The starting design was a 93-residue helical minibinder that laid its second and third helices against a largely helical face of the target, a DUF433 domain-containing protein.

Target sequence: MTFPRITIDPEVMGGAPCVRQSRVPVATLLAMMAEGMSVTDILTDLPFLDEEDLAEVLNFAADAVRDRAAR

Starting binder sequence: SSYEKKIKYLIRAFKKIIKRVEKRIKKLKKDKDMDKKEKKQAIKFGELLLKALYNLVDYLQELLEDEDEDVDPAEIKMMVVLMMAFEQILEDN

All structures and binding effects described here were computed, and would need confirming by experiment.

The binder's second helix ran from the target's Glu51 and Glu52, past Ala55, Asn59 and Ala62, to Arg66. Its third helix covered a mostly nonpolar stretch that included target Met33, Val39, Leu58 and Val65. This design was the first lead, and each step edited the binder of whichever design led at the time.

The first step combined L49F and E62Y. Binder Leu49 had packed against target Ala55, and Glu62 had formed a salt bridge with target Arg66. Predicted affinity was far lower, and the edits were dropped. The variant could not be placed reliably on the target. A bulky ring may have crowded Ala55, and tyrosine could not supply the lost charge, but the two effects were inseparable.

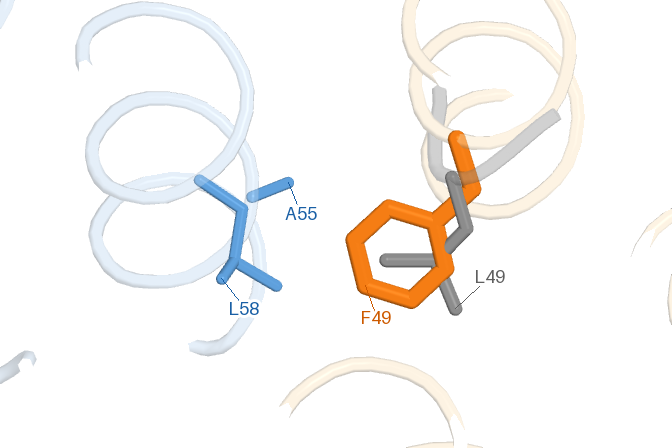
L49F beside target Ala55 and Leu58, with the old side chain in gray, the new one in orange and target residues in blue. Only one of the repeated predictions is pictured each time, with dashes for its possible hydrogen bonds; some don't hold up in repeat predictions, and the text doesn't count them.

Next came M79I and D92Y. Binder Met79 had rested on target Val65, while Asp92 had hydrogen-bonded to target Ser38 and Thr40 and to the backbone of Val39 and Thr40. Predicted affinity was essentially unchanged, and the starting design stayed in place. Ile79 still met Val65, whereas Tyr92 found no lasting partner. The aspartate's bonds, made from a loop at the binder's end, apparently counted for little.

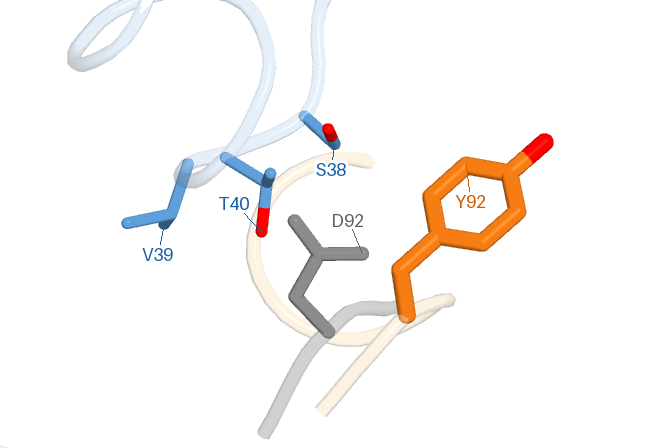
D92Y near target Ser38, Val39 and Thr40.

Step three paired Q41R with Q88N. Binder Gln41 had made no consistent contact, and Gln88 had leaned on target Met33 and Gly36. The pair was predicted to boost binding greatly and became the current lead. Asn88 hydrogen-bonded to the backbone of target Met33 and Ala34 while staying against Gly36. Arg41 only grazed target Glu51, and binder Phe45 gained contact with target Val39. Carbonyls at the end of a helix often lack partners, and the shorter amide may have been well placed to serve them, although the arginine's charge could also have helped.

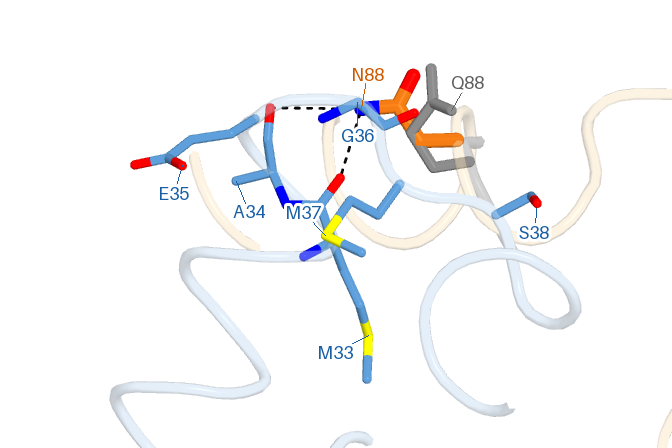
Q88N beside the target segment from Met33 to Ser38.

N55V and M84K followed. Binder Asn55 had hydrogen-bonded to target Arg66, and Met84 had touched target Ala34. Predicted affinity held level, so neither edit was kept. Val55 packed against target Ala62 and Arg66, and Lys84 still reached Ala34. Binder Asp58 and Glu62 both lost their salt bridges to Arg66, so new nonpolar contact may have offset the missing polar bonds.

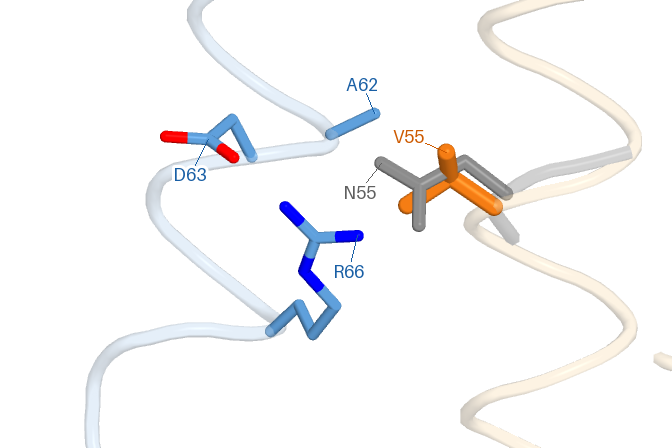
N55V with target Ala62, Asp63 and Arg66.

The fifth step made D58E, E62R and M78I. Binder Asp58 and Glu62 had both paired with target Arg66, and Met78 had lain against target Val65. Together the edits were predicted to diminish binding sharply, and they were set aside. Glu58 hardly reached Arg66, Arg62 brought a positive charge close to it, and Ile78 merely brushed target Val65 and Arg68. Repulsion between the arginines was a likely cause, perhaps compounded by looser packing.

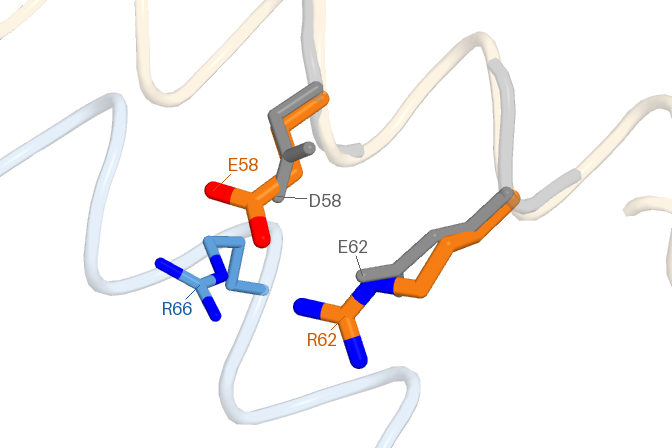
D58E and E62R around target Arg66.

L48V, E75M and M78L were then tried together. Binder Leu48 had packed on target Ala55 and made a backbone hydrogen bond to target Asn59. Glu75 had formed a salt bridge with target Arg68, and Met78 had touched Val65. The variant had much lower predicted affinity and was discarded. Met75 and Leu78 both met Val65, and Val48 touched Ala55 and Asn59, but the backbone bonds from binder positions 48 and 52 to Asn59 were gone. Valine, short and branched near the backbone, may have seated the helix less well.

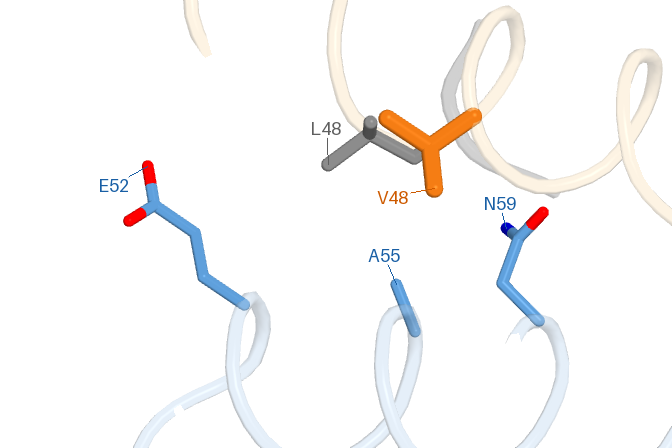
L48V facing target Glu52, Ala55 and Asn59.

Step seven joined K51Q to N55V. Binder Lys51 had only skimmed target Asn59, while Asn55 had bonded to Arg66. No real change in affinity was predicted, and the current lead stood. Gln51 touched target Met1 and hydrogen-bonded to Asn59. Val55 again packed on Ala62 and Arg66, and binder Asp58 again lost its salt bridge. The gains and losses seemed to cancel.

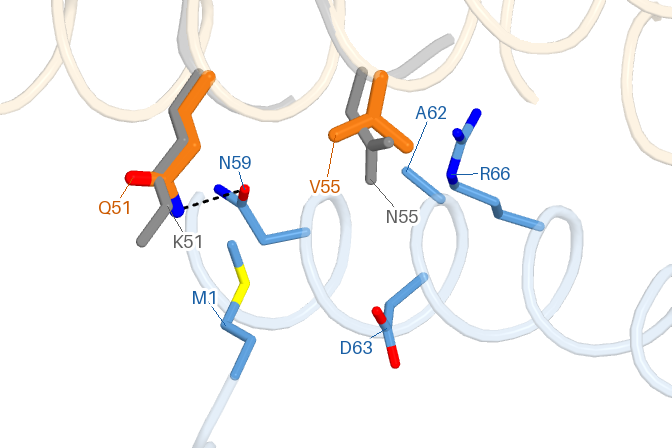
N55V and K51Q with target Met1, Asn59, Ala62, Asp63 and Arg66.

The next edits were A52R and N88L. Binder Ala52 had sat against target Asn59, bonding to it through the backbone, and Asn88 had bonded to the target backbone at Met33 and Ala34. Predicted affinity fell steeply, and the pair was abandoned. No dependable binding arrangement emerged. Arginine was probably too large for so close an approach, and a leucine side chain could not donate hydrogen bonds. Either might have been enough.

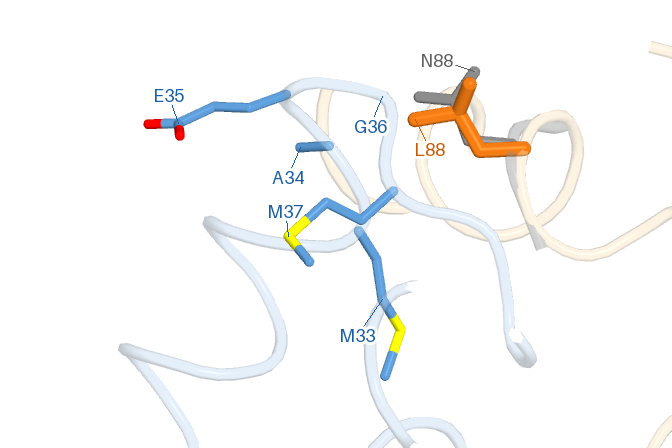
N88L, overlaid on the earlier design's pose, beside target Met33 through Met37.

Step nine introduced A52L and I89V. Binder Ala52 had adjoined Asn59, and Ile89 had packed on target Met33 and Val39. These edits were predicted to diminish binding severely and were not retained. The binder shifted on the target, leaving Leu52 against Ala61 and Ala62 and Val89 against Gly36. Binder Arg41 and Lys44 found new partners, but Leu48 lost its bond to Asn59 and Leu49 left Ala55. Added bulk at one site and reduced bulk at the other plausibly upset the fit.

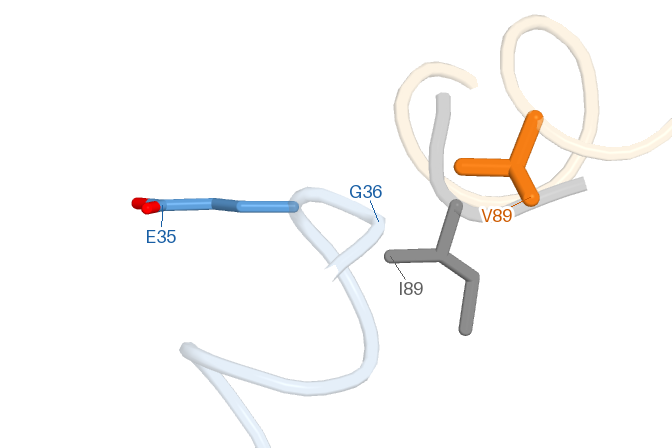
I89V near target Glu35 and Gly36, with the earlier binder overlaid on the variant's pose.

K44R, Y59V and A85F made up the tenth step. Binder Lys44 had formed a salt bridge with target Glu52, Tyr59 had covered target Val65 and Arg66, and Ala85 had touched target Met33. Predicted affinity was far lower, leaving the current lead in place. Arg44 scarcely met Glu52, while Val59 kept the tyrosine's partners. Phe85 reached target Met33, Ser38, Val39, Ile42 and Leu58, but binder Phe45, Leu49 and Met78 each lost a contact. The ring may have gained its many neighbors by wedging the surfaces apart, and the lost salt bridge could have added to the cost.

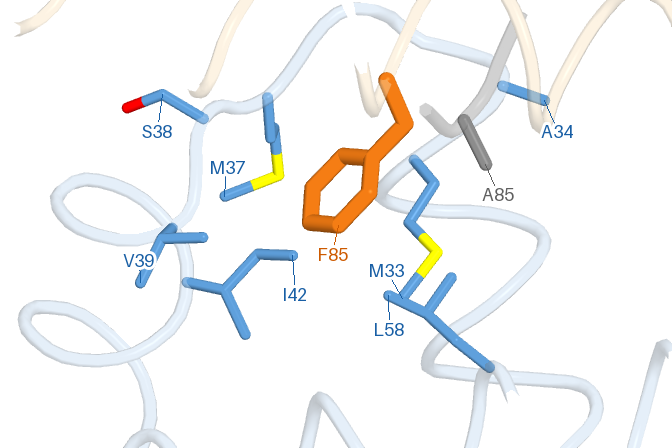
A85F among target Met33, Ala34, Met37, Ser38, Val39, Ile42 and Leu58.

Then came F45M, L48K and L82F. Binder Phe45 had packed on target Val39, Glu51 and Ala55, Leu48 had engaged Ala55 and Asn59, and Leu82 had rested on target Ala61. A large loss of binding was predicted, and all three were rejected. The modelled complex was too uncertain to show new contacts. Removing one ring and forcing in another opposite a small alanine could have spoiled the fit, though no single edit could be blamed.

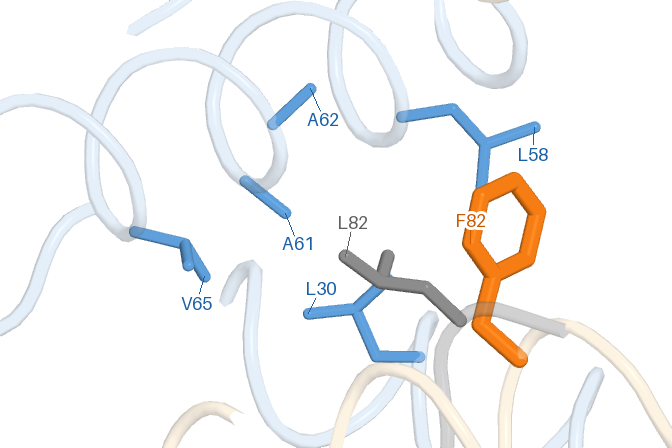
L82F, overlaid on the earlier design's pose, with target Leu30, Leu58, Ala61, Ala62 and Val65.

Step twelve tested A52V with Y59M. Binder Ala52 had lain against Asn59, and Tyr59 against Val65 and Arg66. Predicted affinity was lower, so the current lead remained. Both new residues kept those neighbors, and the third helix gained contact with target Leu30. However, the backbone bonds to Asn59 disappeared, as did binder Asn55's bond to Arg66. All three larger residues at position 52 had now accompanied a loss, suggesting a shortage of room, although none was tested alone.

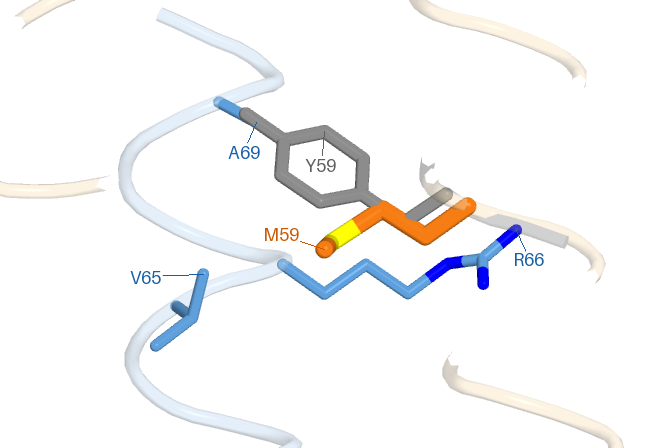
Y59M beside target Val65, Arg66 and Ala69.

E75V was next combined with M84K. Binder Glu75 had paired with target Arg68, and Met84 had touched target Ala34. The combination was predicted to boost binding and became the current lead. Val75 gave up the salt bridge and packed on target Val65, while Lys84 stayed against Ala34. An exposed ion pair can be worth less than nonpolar contact shielded from water. The earlier neutral step containing M84K hinted that the valine mattered more, without isolating it.

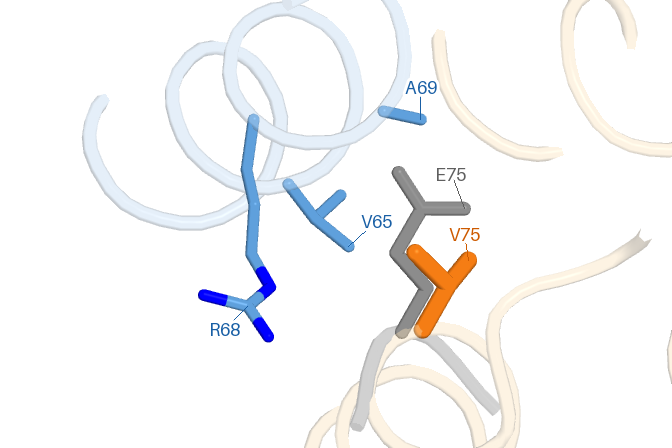
E75V with target Val65, Arg68 and Ala69.

Step fourteen brought K51Q and A85I. In the current lead, binder Lys51 had touched target Met1, and Ala85 had touched Met33. Predicted affinity stayed about the same, and the edits were not adopted. Gln51 bonded to Asn59, and Ile85 spread across target Leu30, Met33 and Ala34. Meanwhile binder Val75 left Val65 and Lys84 left Ala34, so contact appeared to have been redistributed with little net gain.

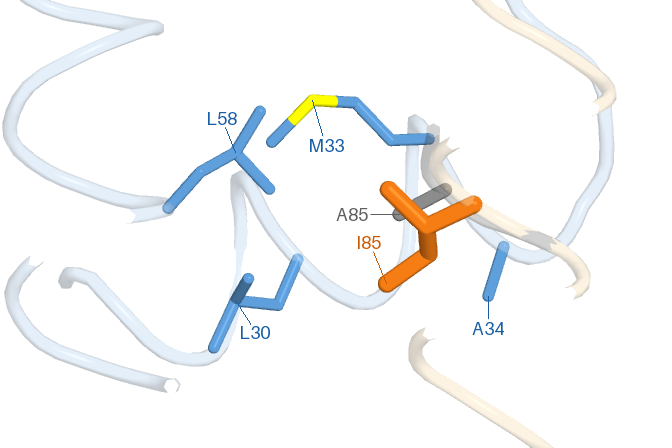
A85I with target Leu30, Met33, Ala34 and Leu58.

S2M, L48R and K51Q followed. Binder Ser2 had made no stable target contact, Leu48 had engaged Ala55 and Asn59, and Lys51 had touched Met1. The predicted effect on binding was negligible, and the current lead was kept. Met2 remained free, and Gln51 brushed target Met1 and Asn59. Arg48 preserved both of the leucine's contacts and added a salt bridge to target Glu56. Its long aliphatic stem presumably stood in for leucine.

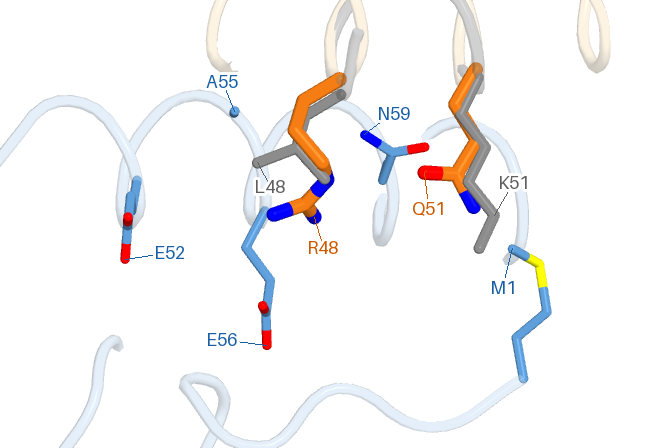
L48R and K51Q with target Met1, Glu52, Ala55, Glu56 and Asn59.

Step sixteen coupled L48M with Q61E. Binder Leu48 had again been against Ala55 and Asn59, while Gln61 had no regular partner on the target. Predicted affinity hardly moved, and neither edit was carried forward. Met48 touched target Glu52, Ala55 and Glu56 and retained the backbone bond to Asn59, while Glu61 stayed clear. Position 48 thus seemed to tolerate different side chains so long as that close approach survived.

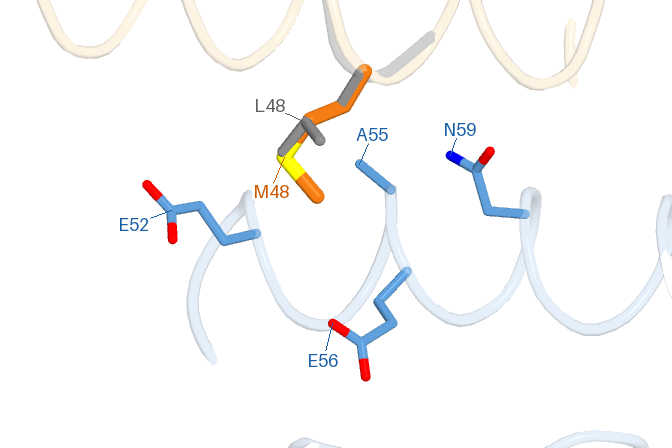
L48M with target Glu52, Ala55, Glu56 and Asn59.

I7A, Y59T and A85I were then made together. Binder Ile7, in the first helix, had no persistent target contact, Tyr59 had packed on target Arg66 and Ala69, and Ala85 had touched Met33. Predicted affinity was higher, and this variant became the current lead. Ala7 stayed off the target, Thr59 only grazed the tyrosine's partners, and Ile85 again covered Leu30, Met33 and Ala34. Binder Val75 moved from target Val65 to Arg68, Asp58 lost its salt bridge, and Lys84 left Ala34. Isoleucine may have filled the nonpolar patch better once the tyrosine was gone, but it had brought no gain alongside K51Q, and the contacts did not settle the cause.

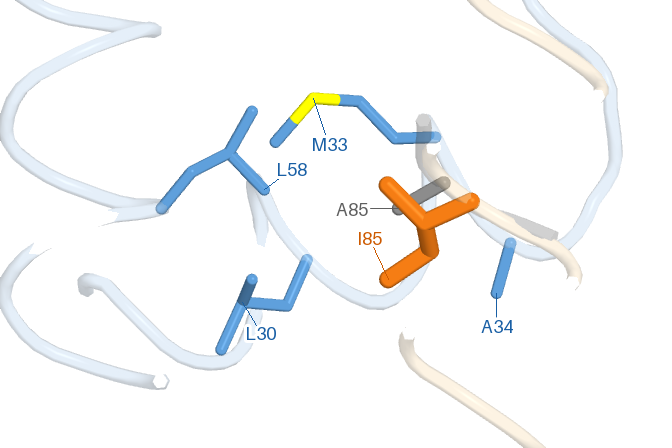
A85I against target Leu30, Met33, Ala34 and Leu58.

That design was the best overall. It carried I7A, Q41R, Y59T, E75V, M84K, A85I and Q88N, with a confidently modelled interface and a predicted affinity far higher than the starting design's.

Final binder sequence: SSYEKKAKYLIRAFKKIIKRVEKRIKKLKKDKDMDKKEKKRAIKFGELLLKALYNLVDTLQELLEDEDEDVDPAVIKMMVVLMKIFENILEDN

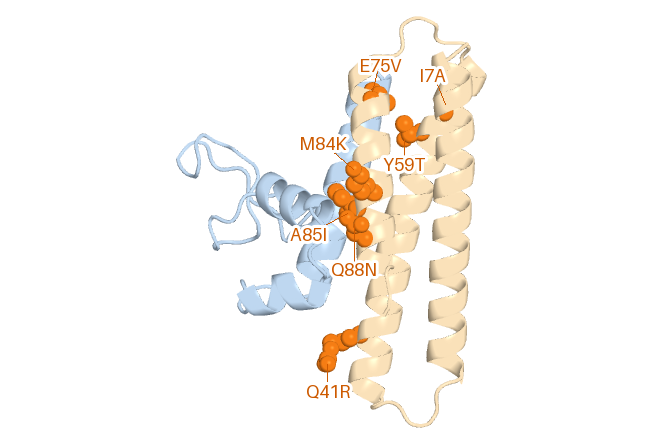
The whole final complex, with the target in pale blue, the binder in pale orange and side chains that differ from the start as orange spheres.

Because the edits came in groups, the lessons for single positions remained inferences. On the binder's second helix, the predictions favored a close fit along target Ala55 and Asn59, with Phe45 and Leu49 retained, a small alanine at 52, and leucine, methionine or arginine at 48. Lys44 and Glu62 supplied charges complementary to target Glu52 and Arg66, while position 59 did not need a ring.

On the third helix, they favored nonpolar side chains of moderate size: Val75, Met78 and Met79 around target Val65 to Ala69, and Ile85 and Ile89 around Met33, with Phe86 covering Leu58. A short amide at 88 suited the target backbone at Met33 and Ala34. The predictions weighed against enlarging position 52, adding rings at 49, 82 or 85, placing a positive charge beside target Arg66, and losing the backbone hydrogen bonds to Asn59.